# Mutating a nanobody against a Phyllobacterium DUF1902 protein

The target was a DUF1902 domain-containing protein from Phyllobacterium.

Target sequence: MKKHTPSFVVSVFEEDGQWIAVNDDLPIATEAPSYSELLERVWEIAPEMAVLNGWVSDPKKLRLRFYIETDNSTAKAL

Starting nanobody, numbered sequentially along the chain: QVQLQESGGGLVQPGGSLRLSCAASGRTLSDGVGSWFRQAPGKEREFVAVALGSTGRTFYADSVQGRFTVSRDDAKNTVYLQMNSLKPEDTAVYYCAIVMGRDGGKYSQYWGQGTQVTVSS

In silico complex, binder last:
Amino acid sequence: MKKHTPSFVVSVFEEDGQWIAVNDDLPIATEAPSYSELLERVWEIAPEMAVLNGWVSDPKKLRLRFYIETDNSTAKAL
Amino acid sequence: QVQLQESGGGLVQPGGSLRLSCAASGRTLSDGVGSWFRQAPGKEREFVAVALGSTGRTFYADSVQGRFTVSRDDAKNTVYLQMNSLKPEDTAVYYCAIVMGRDGGKYSQYWGQGTQVTVSS
Repeated sequence: MKKHTPSFVVSVFEEDGQWIAVNDDLPIATEAPSYSELLERVWEIAPEMAVLNGWVSDPKKLRLRFYIETDNSTAKAL
Repeated sequence: QVQLQESGGGLVQPGGSLRLSCAASGRTLSDGVGSWFRQAPGKEREFVAVALGSTGRTFYADSVQGRFTVSRDDAKNTVYLQMNSLKPEDTAVYYCAIVMGRDGGKYSQYWGQGTQVTVSS
């Protein structure tokens, strides 16, 4: 009975040469040394989390949007 | 297989402190990412804190910044959450999550069962 959450916004920011991704709902919190590696890592993790937490029944149905934060106050807001 | 065991929850008065532990087994934390989330009754889960394995940097939700400290002890394969100046709104089940690579180079996020923290007079 998850209702009407077909997509998730993953917050992304860079700090000290590492890229960080966080989403409360999946949930996910991870890092990688580059943006493209971060996206790969998120896509390795998030579908399993979404199935486990009942957001989707088919991991291929998971939709993500990435919001890149350019002012680094996001650690406090996440 | 990686398993996480959380501990350290309990009942505490406002203004008090607790230290949560998340002991990982099956693999070393190494450069893994350790994080904490929480869920209060009737509320959505929220991010609390993360400790990066690569730089040792830590990041916190606004609601806990300055009061909570996340840390790691790699010798003990454990992630900690030191919670100070606790408030009733900190009452929740706290969950540990760890991201690490598995054989074959892909990454997974492992999840604990949760430990209850209750802040009440």

Every structure and every effect on binding described here was predicted by computation, and none was measured.

## CDR2 and CDR3 against the target's strands and helix

Nanobody mutant L52→E/R57→Y/K106→H had far weaker predicted binding than the starting design, which served as the parent. In CDR2, L52 had rested against target I20 and E31, while R57 formed salt bridges with target E15 and D16. In CDR3, K106 had lain against target E44. The mutant could not be placed reliably, so its contacts were unknown. Adding a carboxylate and removing positive charges beside so many acidic residues probably made the surfaces a poor electrostatic match.

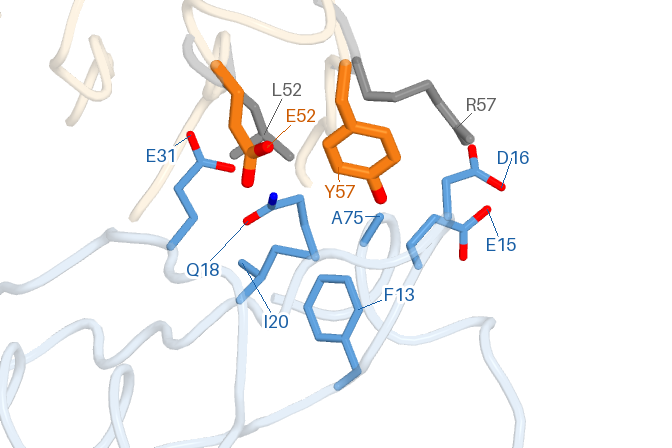
L52→E and R57→Y are laid onto the parent's pose near target E15, D16, I20 and E31, with old side chains gray, new ones orange and target residues blue. In every panel, a dashed line is a polar contact in that particular model; the description keeps to bonds found in a majority of the models.

G53→A/K106→Y/Q109→L was strongly disfavored by the calculation. The parent's G53 had made a backbone hydrogen bond to target E31. Its Q109, in CDR3, had hydrogen-bonded to the backbone of target P27 and A29 while touching I28, I45 and M49. No dependable pose emerged for the mutant. Leucine cannot replace the hydrogen bonds of an amide, which may explain the loss, although the added methyl at 53 or the ring at 106 could also have contributed.

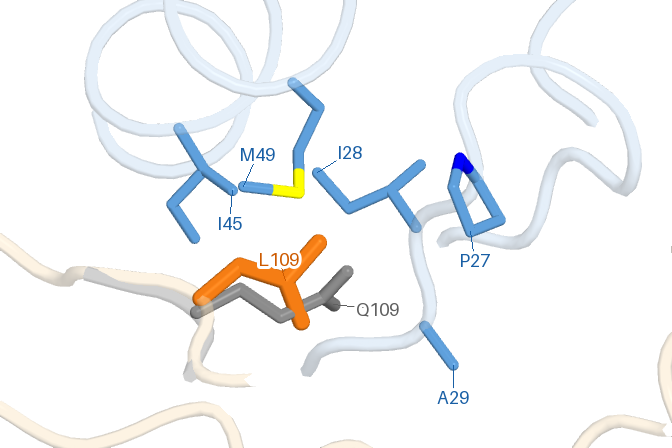
Q109→L is overlaid on the parent's pose beside target P27, I28, A29, I45 and M49.

With R57→K/V99→I, predicted binding was weaker, and the parent was kept. K57 retained the salt bridge to target D16 and still touched E15, but no longer paired with its charge. I99, in CDR3, met target T30 and I45 as valine had. Elsewhere, binder V50 gained contact with target A29, while Q109 lost its hydrogen bond to that residue's backbone. The larger isoleucine may have nudged CDR3 out of position, but its effect was not separated from the lysine's.

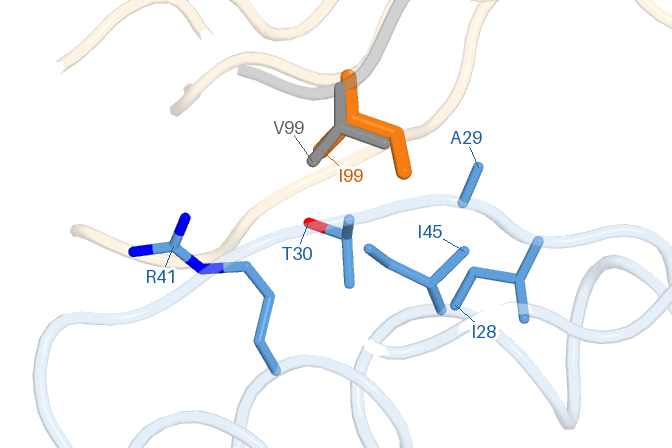
V99→I is shown with target I28, A29, T30, R41 and I45.

The calculation heavily disfavored S35→R/L52→F. S35, in CDR1, had only grazed target A29, and L52 had fitted against I20 and E31 on the target's strands. Both replacements were bulkier, and the mutant had no trustworthy placement. Crowding against the strands was a plausible cause.

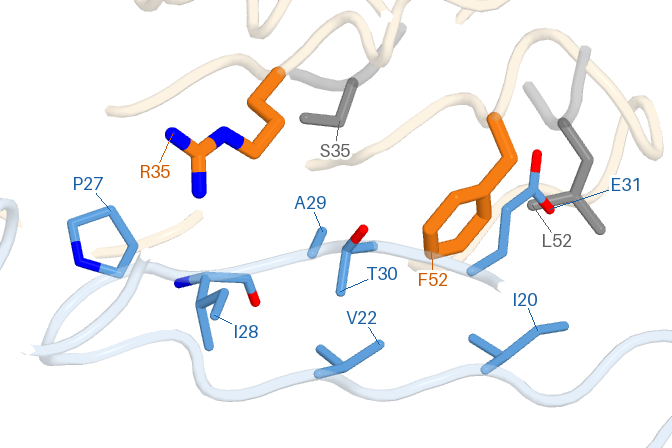
L52→F and S35→R appear with target residues including I20, V22, A29 and E31.

V99→A/G101→L gave stronger predicted binding and became the parent. Where valine had pressed on target T30 and I45, alanine only brushed them and A29. Position 101, also in CDR3, had no persistent target contact before or after. Nearby, binder Y107 switched its hydrogen bond from target R41 to T30 and gained packing against target E44, while Q109 lost contact with target M49. A smaller residue at 99 may have let the loop settle differently on the helix, although L101 could equally have influenced its shape.

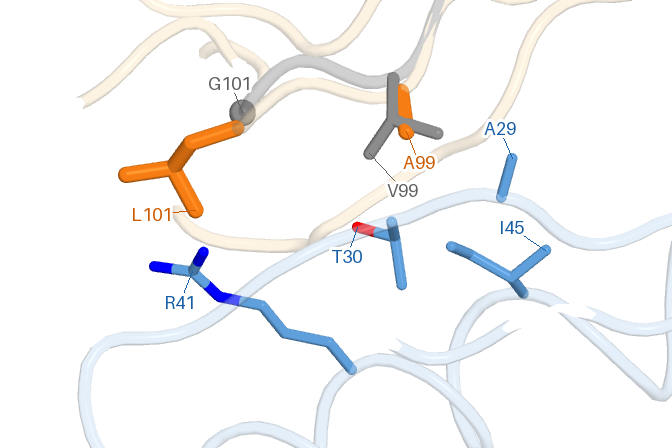
V99→A and G101→L are drawn with target A29, T30, R41 and I45.

## The far end of CDR3 and the target helix

Against this new parent, D31→H/Y107→N/Q109→F was predicted to bind far more weakly. Binder D31, in CDR1, had made only glancing contact with target E31. Y107 had spread across R41, E44 and I45 of the target helix, with a hydrogen bond to T30 and a backbone one to E44. Q109 had held the backbone of target P27 and A29. The mutant's pose was unresolved. Asparagine probably covered too little of the helix, and a phenylalanine side chain could not supply glutamine's hydrogen bonds.

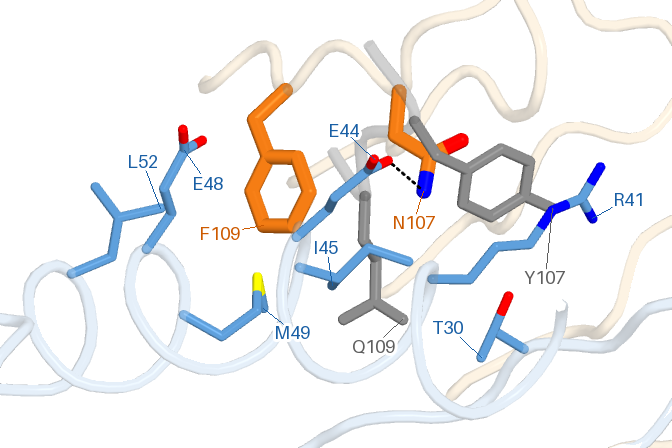
Y107→N and Q109→F are shown with target T30, R41, E44, I45 and M49 among the residues drawn.

Predicted binding also fell sharply for G53→R/Q109→W. No reliable complex was obtained to show what became of the bonds from G53 to target E31, or from Q109 to target P27 and A29. Glycine allows close approaches and backbone angles that arginine does not, and tryptophan is a bulky, rigid substitute for glutamine. Either mutation could have disrupted the fit.

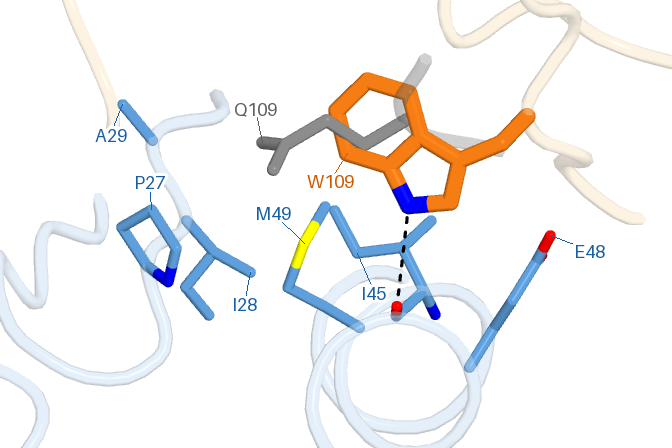
Q109→W is pictured with target P27, I28, A29, I45, E48 and M49.

Y107→V/S108→V was disfavored by a wide margin in the calculation. Binder S108 had just skimmed target I45, whereas Y107 had lain along target R41, E44 and I45. The mutant's position on the target was uncertain. A short valine at 107 probably lacked the reach to span that surface, and adjacent β-branched residues may also have altered the loop's backbone.

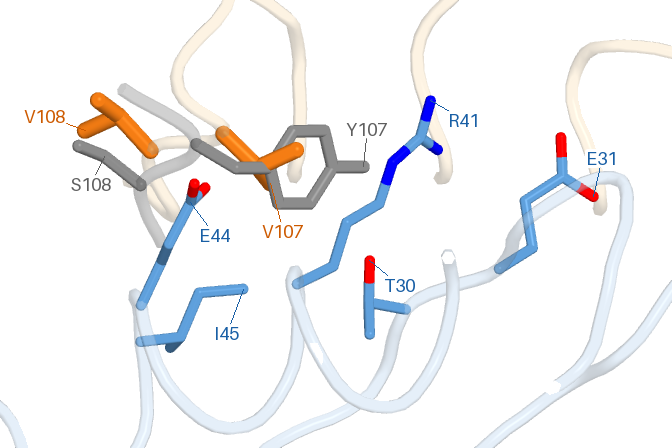
Y107→V and S108→V are shown with target T30, E31, R41, E44 and I45.

## CDR1 and CDR2 over the target's strands

For V33→T/S35→D, predicted binding was much weaker than the parent's. V33, in CDR1, had sat against target T30 and E31, but threonine kept only a light touch on T30. D35 grazed target A29 much as serine had, and binder Q109 lost its packing against target I45. Threonine is close to valine in size, so polarity seemed the likelier problem at 33. The aspartate may have added the cost of bringing a negative charge toward an acidic target.

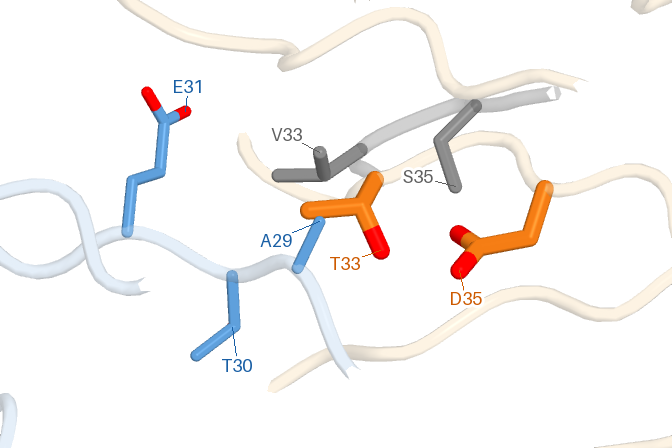
V33→T and S35→D appear beside target A29, T30 and E31.

V33→I/L52→V was strongly disfavored in the calculation. In the parent, both residues had touched target E31, with V33 also meeting T30 and L52 meeting I20. The mutant yielded no credible pose. Both side chains stayed hydrophobic, one gaining a carbon and the other losing one, which suggested that exact shape mattered at one or both sites.

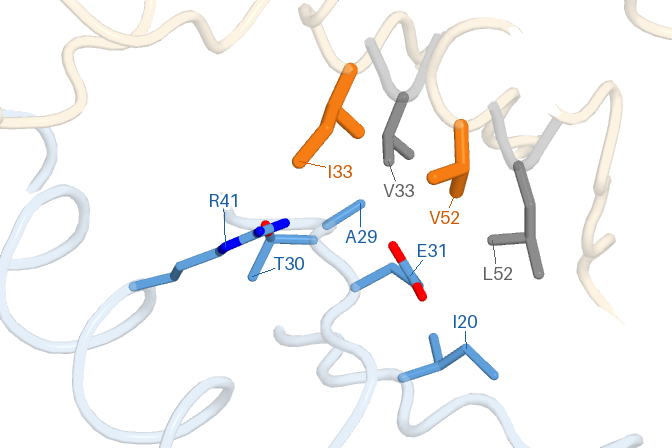
V33→I and L52→V are drawn with target I20, A29, T30, E31 and R41.

Far weaker binding was computed for V50→L/F59→K/S108→V. The ring of F59, in CDR2, had covered target F13, E15 and I20, while lysine held only F13. Binder L50 extended a faint contact with target A29 to I20 and V22, and V108 brushed target E48 as well as I45. Y107 regained its hydrogen bond to target R41, but G53 and S54 lost their backbone bonds to target E31, and S54 left target Q18. Losing the ring or enlarging residue 50 may have lifted CDR2 from the strands.

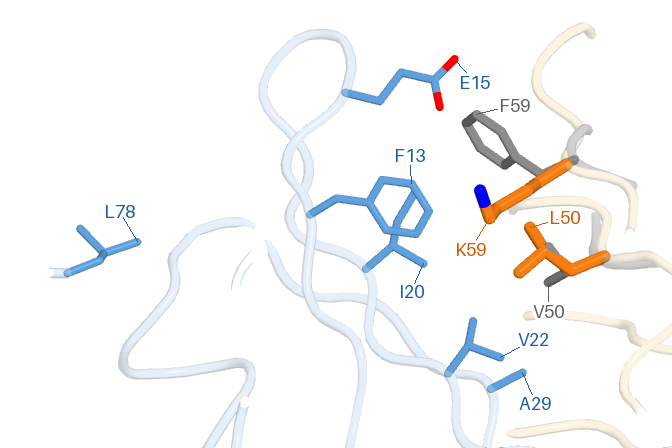
F59→K and V50→L are shown with target F13, E15, I20, V22, A29 and L78.

S35→P/F59→P weakened predicted binding greatly, leaving the parent unchanged. S35 had been at the fringe of target A29, and F59 had lain over target F13, E15 and I20. The mutant could not be positioned with confidence. Proline removes a backbone hydrogen-bond donor and suits strands poorly, so these mutations may have distorted the nanobody as well as removing the aromatic contact.

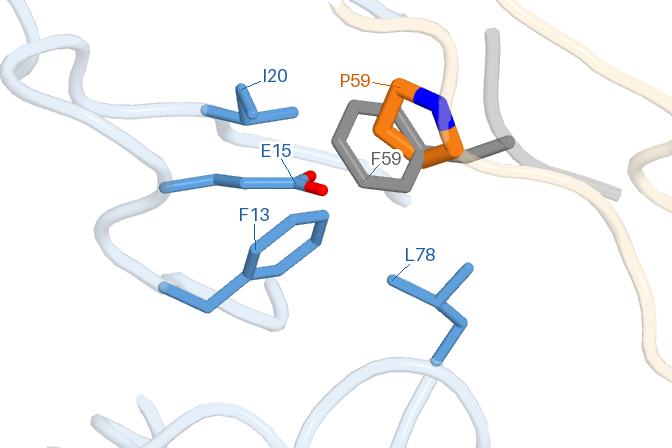
F59→P is pictured with target F13, E15, I20 and L78.

## The acidic patch, the helix and the surrounding loops

The calculation favored R57→K/Y107→M, and both mutations were carried forward. Like arginine, K57 lay against target E15 and formed salt bridges with E15 and D16. M107 gave up tyrosine's hydrogen bond to target T30 but preserved the packing on R41, E44 and I45 and the backbone bond to E44. Framework residue F37 also gained contact with target D24. Position 107 therefore seemed to need neither a hydroxyl nor a ring, with flexible methionine able to cover the same surface. R57→K had now appeared in both a disfavored and a favored mutant, so its own effect remained unclear.

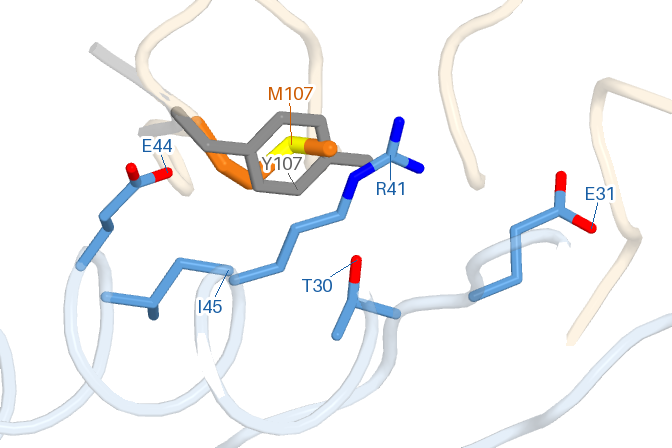
Y107→M is shown with target T30, E31, R41, E44 and I45.

Relative to that parent, S35→I/G105→Q had much weaker predicted binding. S35 had lightly touched target A29, and G105, in CDR3, had made no lasting contact. No reliable pose was found, and these sparse contacts did not explain the loss. Isoleucine may have been too large for position 35, or the loop may have needed glycine's flexibility at 105.

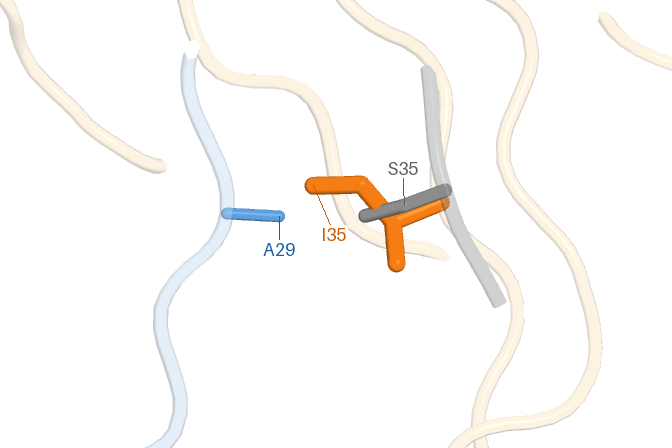
S35→I is drawn beside target A29.

Predicted binding was stronger for G32→A/M100→G/G104→D, which became the parent. Neither position 32 in CDR1 nor positions 100 and 104 in CDR3 touched the target consistently, before or after mutation. The only contact change was that M107 stopped packing against target E44, though it kept the backbone bond. The contacts thus did not account for the gain. A shift in the loops' preferred shapes was possible, but no single mutation could be credited.

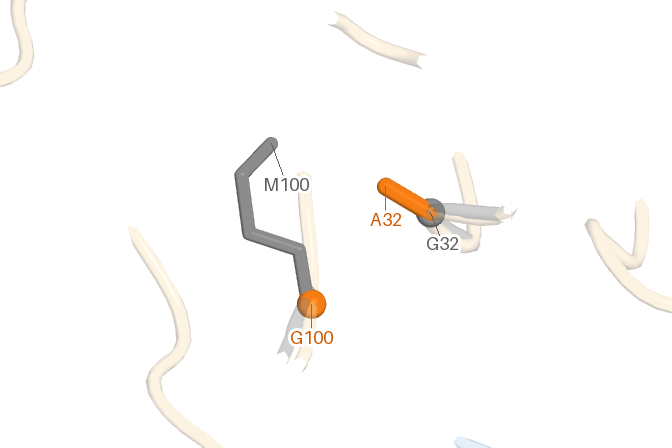
G32→A and M100→G are shown with no target residue near enough to be drawn.

G53→K/K57→R/M107→L was heavily disfavored by the calculation and was not kept. In the parent, G53 had bonded through its backbone to target E31, K57 had paired with target E15 and D16, and M107 had rested on target R41 and I45. The mutant had no dependable placement. Arginine at 57 had made the same salt bridges in earlier designs, so suspicion fell more on the loss of glycine at 53 or the branched leucine at 107.

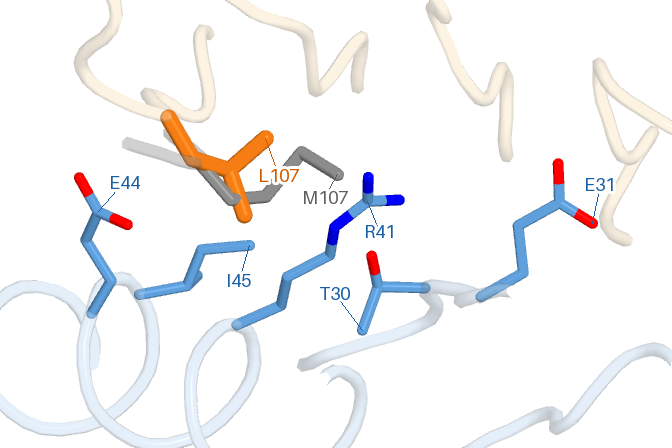
M107→L appears with target T30, E31, R41, E44 and I45.

## The whole interface

The best design carried G32→A/R57→K/V99→A/M100→G/G101→L/G104→D/Y107→M. Its interface was modelled with confidence, and its predicted binding was far stronger than that of the starting nanobody.

Final sequence: QVQLQESGGGLVQPGGSLRLSCAASGRTLSDAVGSWFRQAPGKEREFVAVALGSTGKTFYADSVQGRFTVSRDDAKNTVYLQMNSLKPEDTAVYYCAIAGLRDDGKMSQYWGQGTQVTVSS

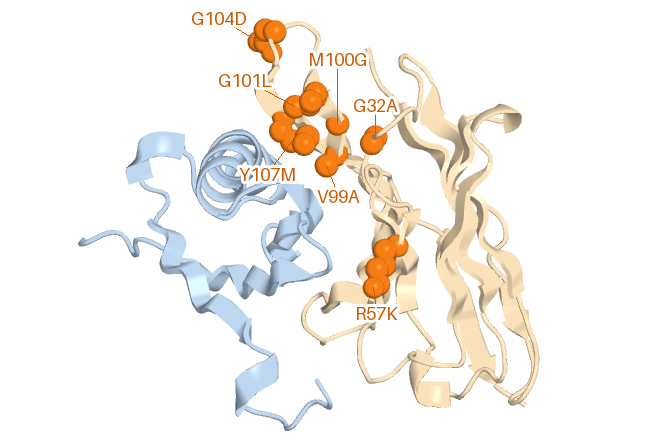
The whole final complex is shown with the target pale blue, the binder pale orange and the side chains that differ from the start as orange spheres.

Along the target's strands, the predictions favored closely fitted hydrophobic side chains: binder V33 on target T30 and E31, L52 on I20 and E31, and aromatic F59 over F13, E15 and I20. Binder G53 and S54 supplied hydrogen bonds to target E31, and a positive residue at 57, lysine or arginine, complemented target E15 and D16.

At the helix, they favored a long side chain at binder position 107, methionine or tyrosine, lying on target R41 and I45, with K106 against target E44. Glutamine at 109 tied CDR3 to the backbone of target P27 and A29. The nanobody's framework residues F37, R45, F47 and W111 engaged the target's D24 to P27 loop and its neighbors, but were never varied.

The calculation disfavored every mutant that replaced binder V33, S35, L52, G53, F59, K106 or Q109, although each of those mutations came with others. It pointed away from added bulk or negative charge against the strands, from short side chains at 107, and from trading the amide at 109 for a hydrophobic group. The favored designs kept that core intact and combined a small residue at 99 with changes at loop positions outside steady contact with the target.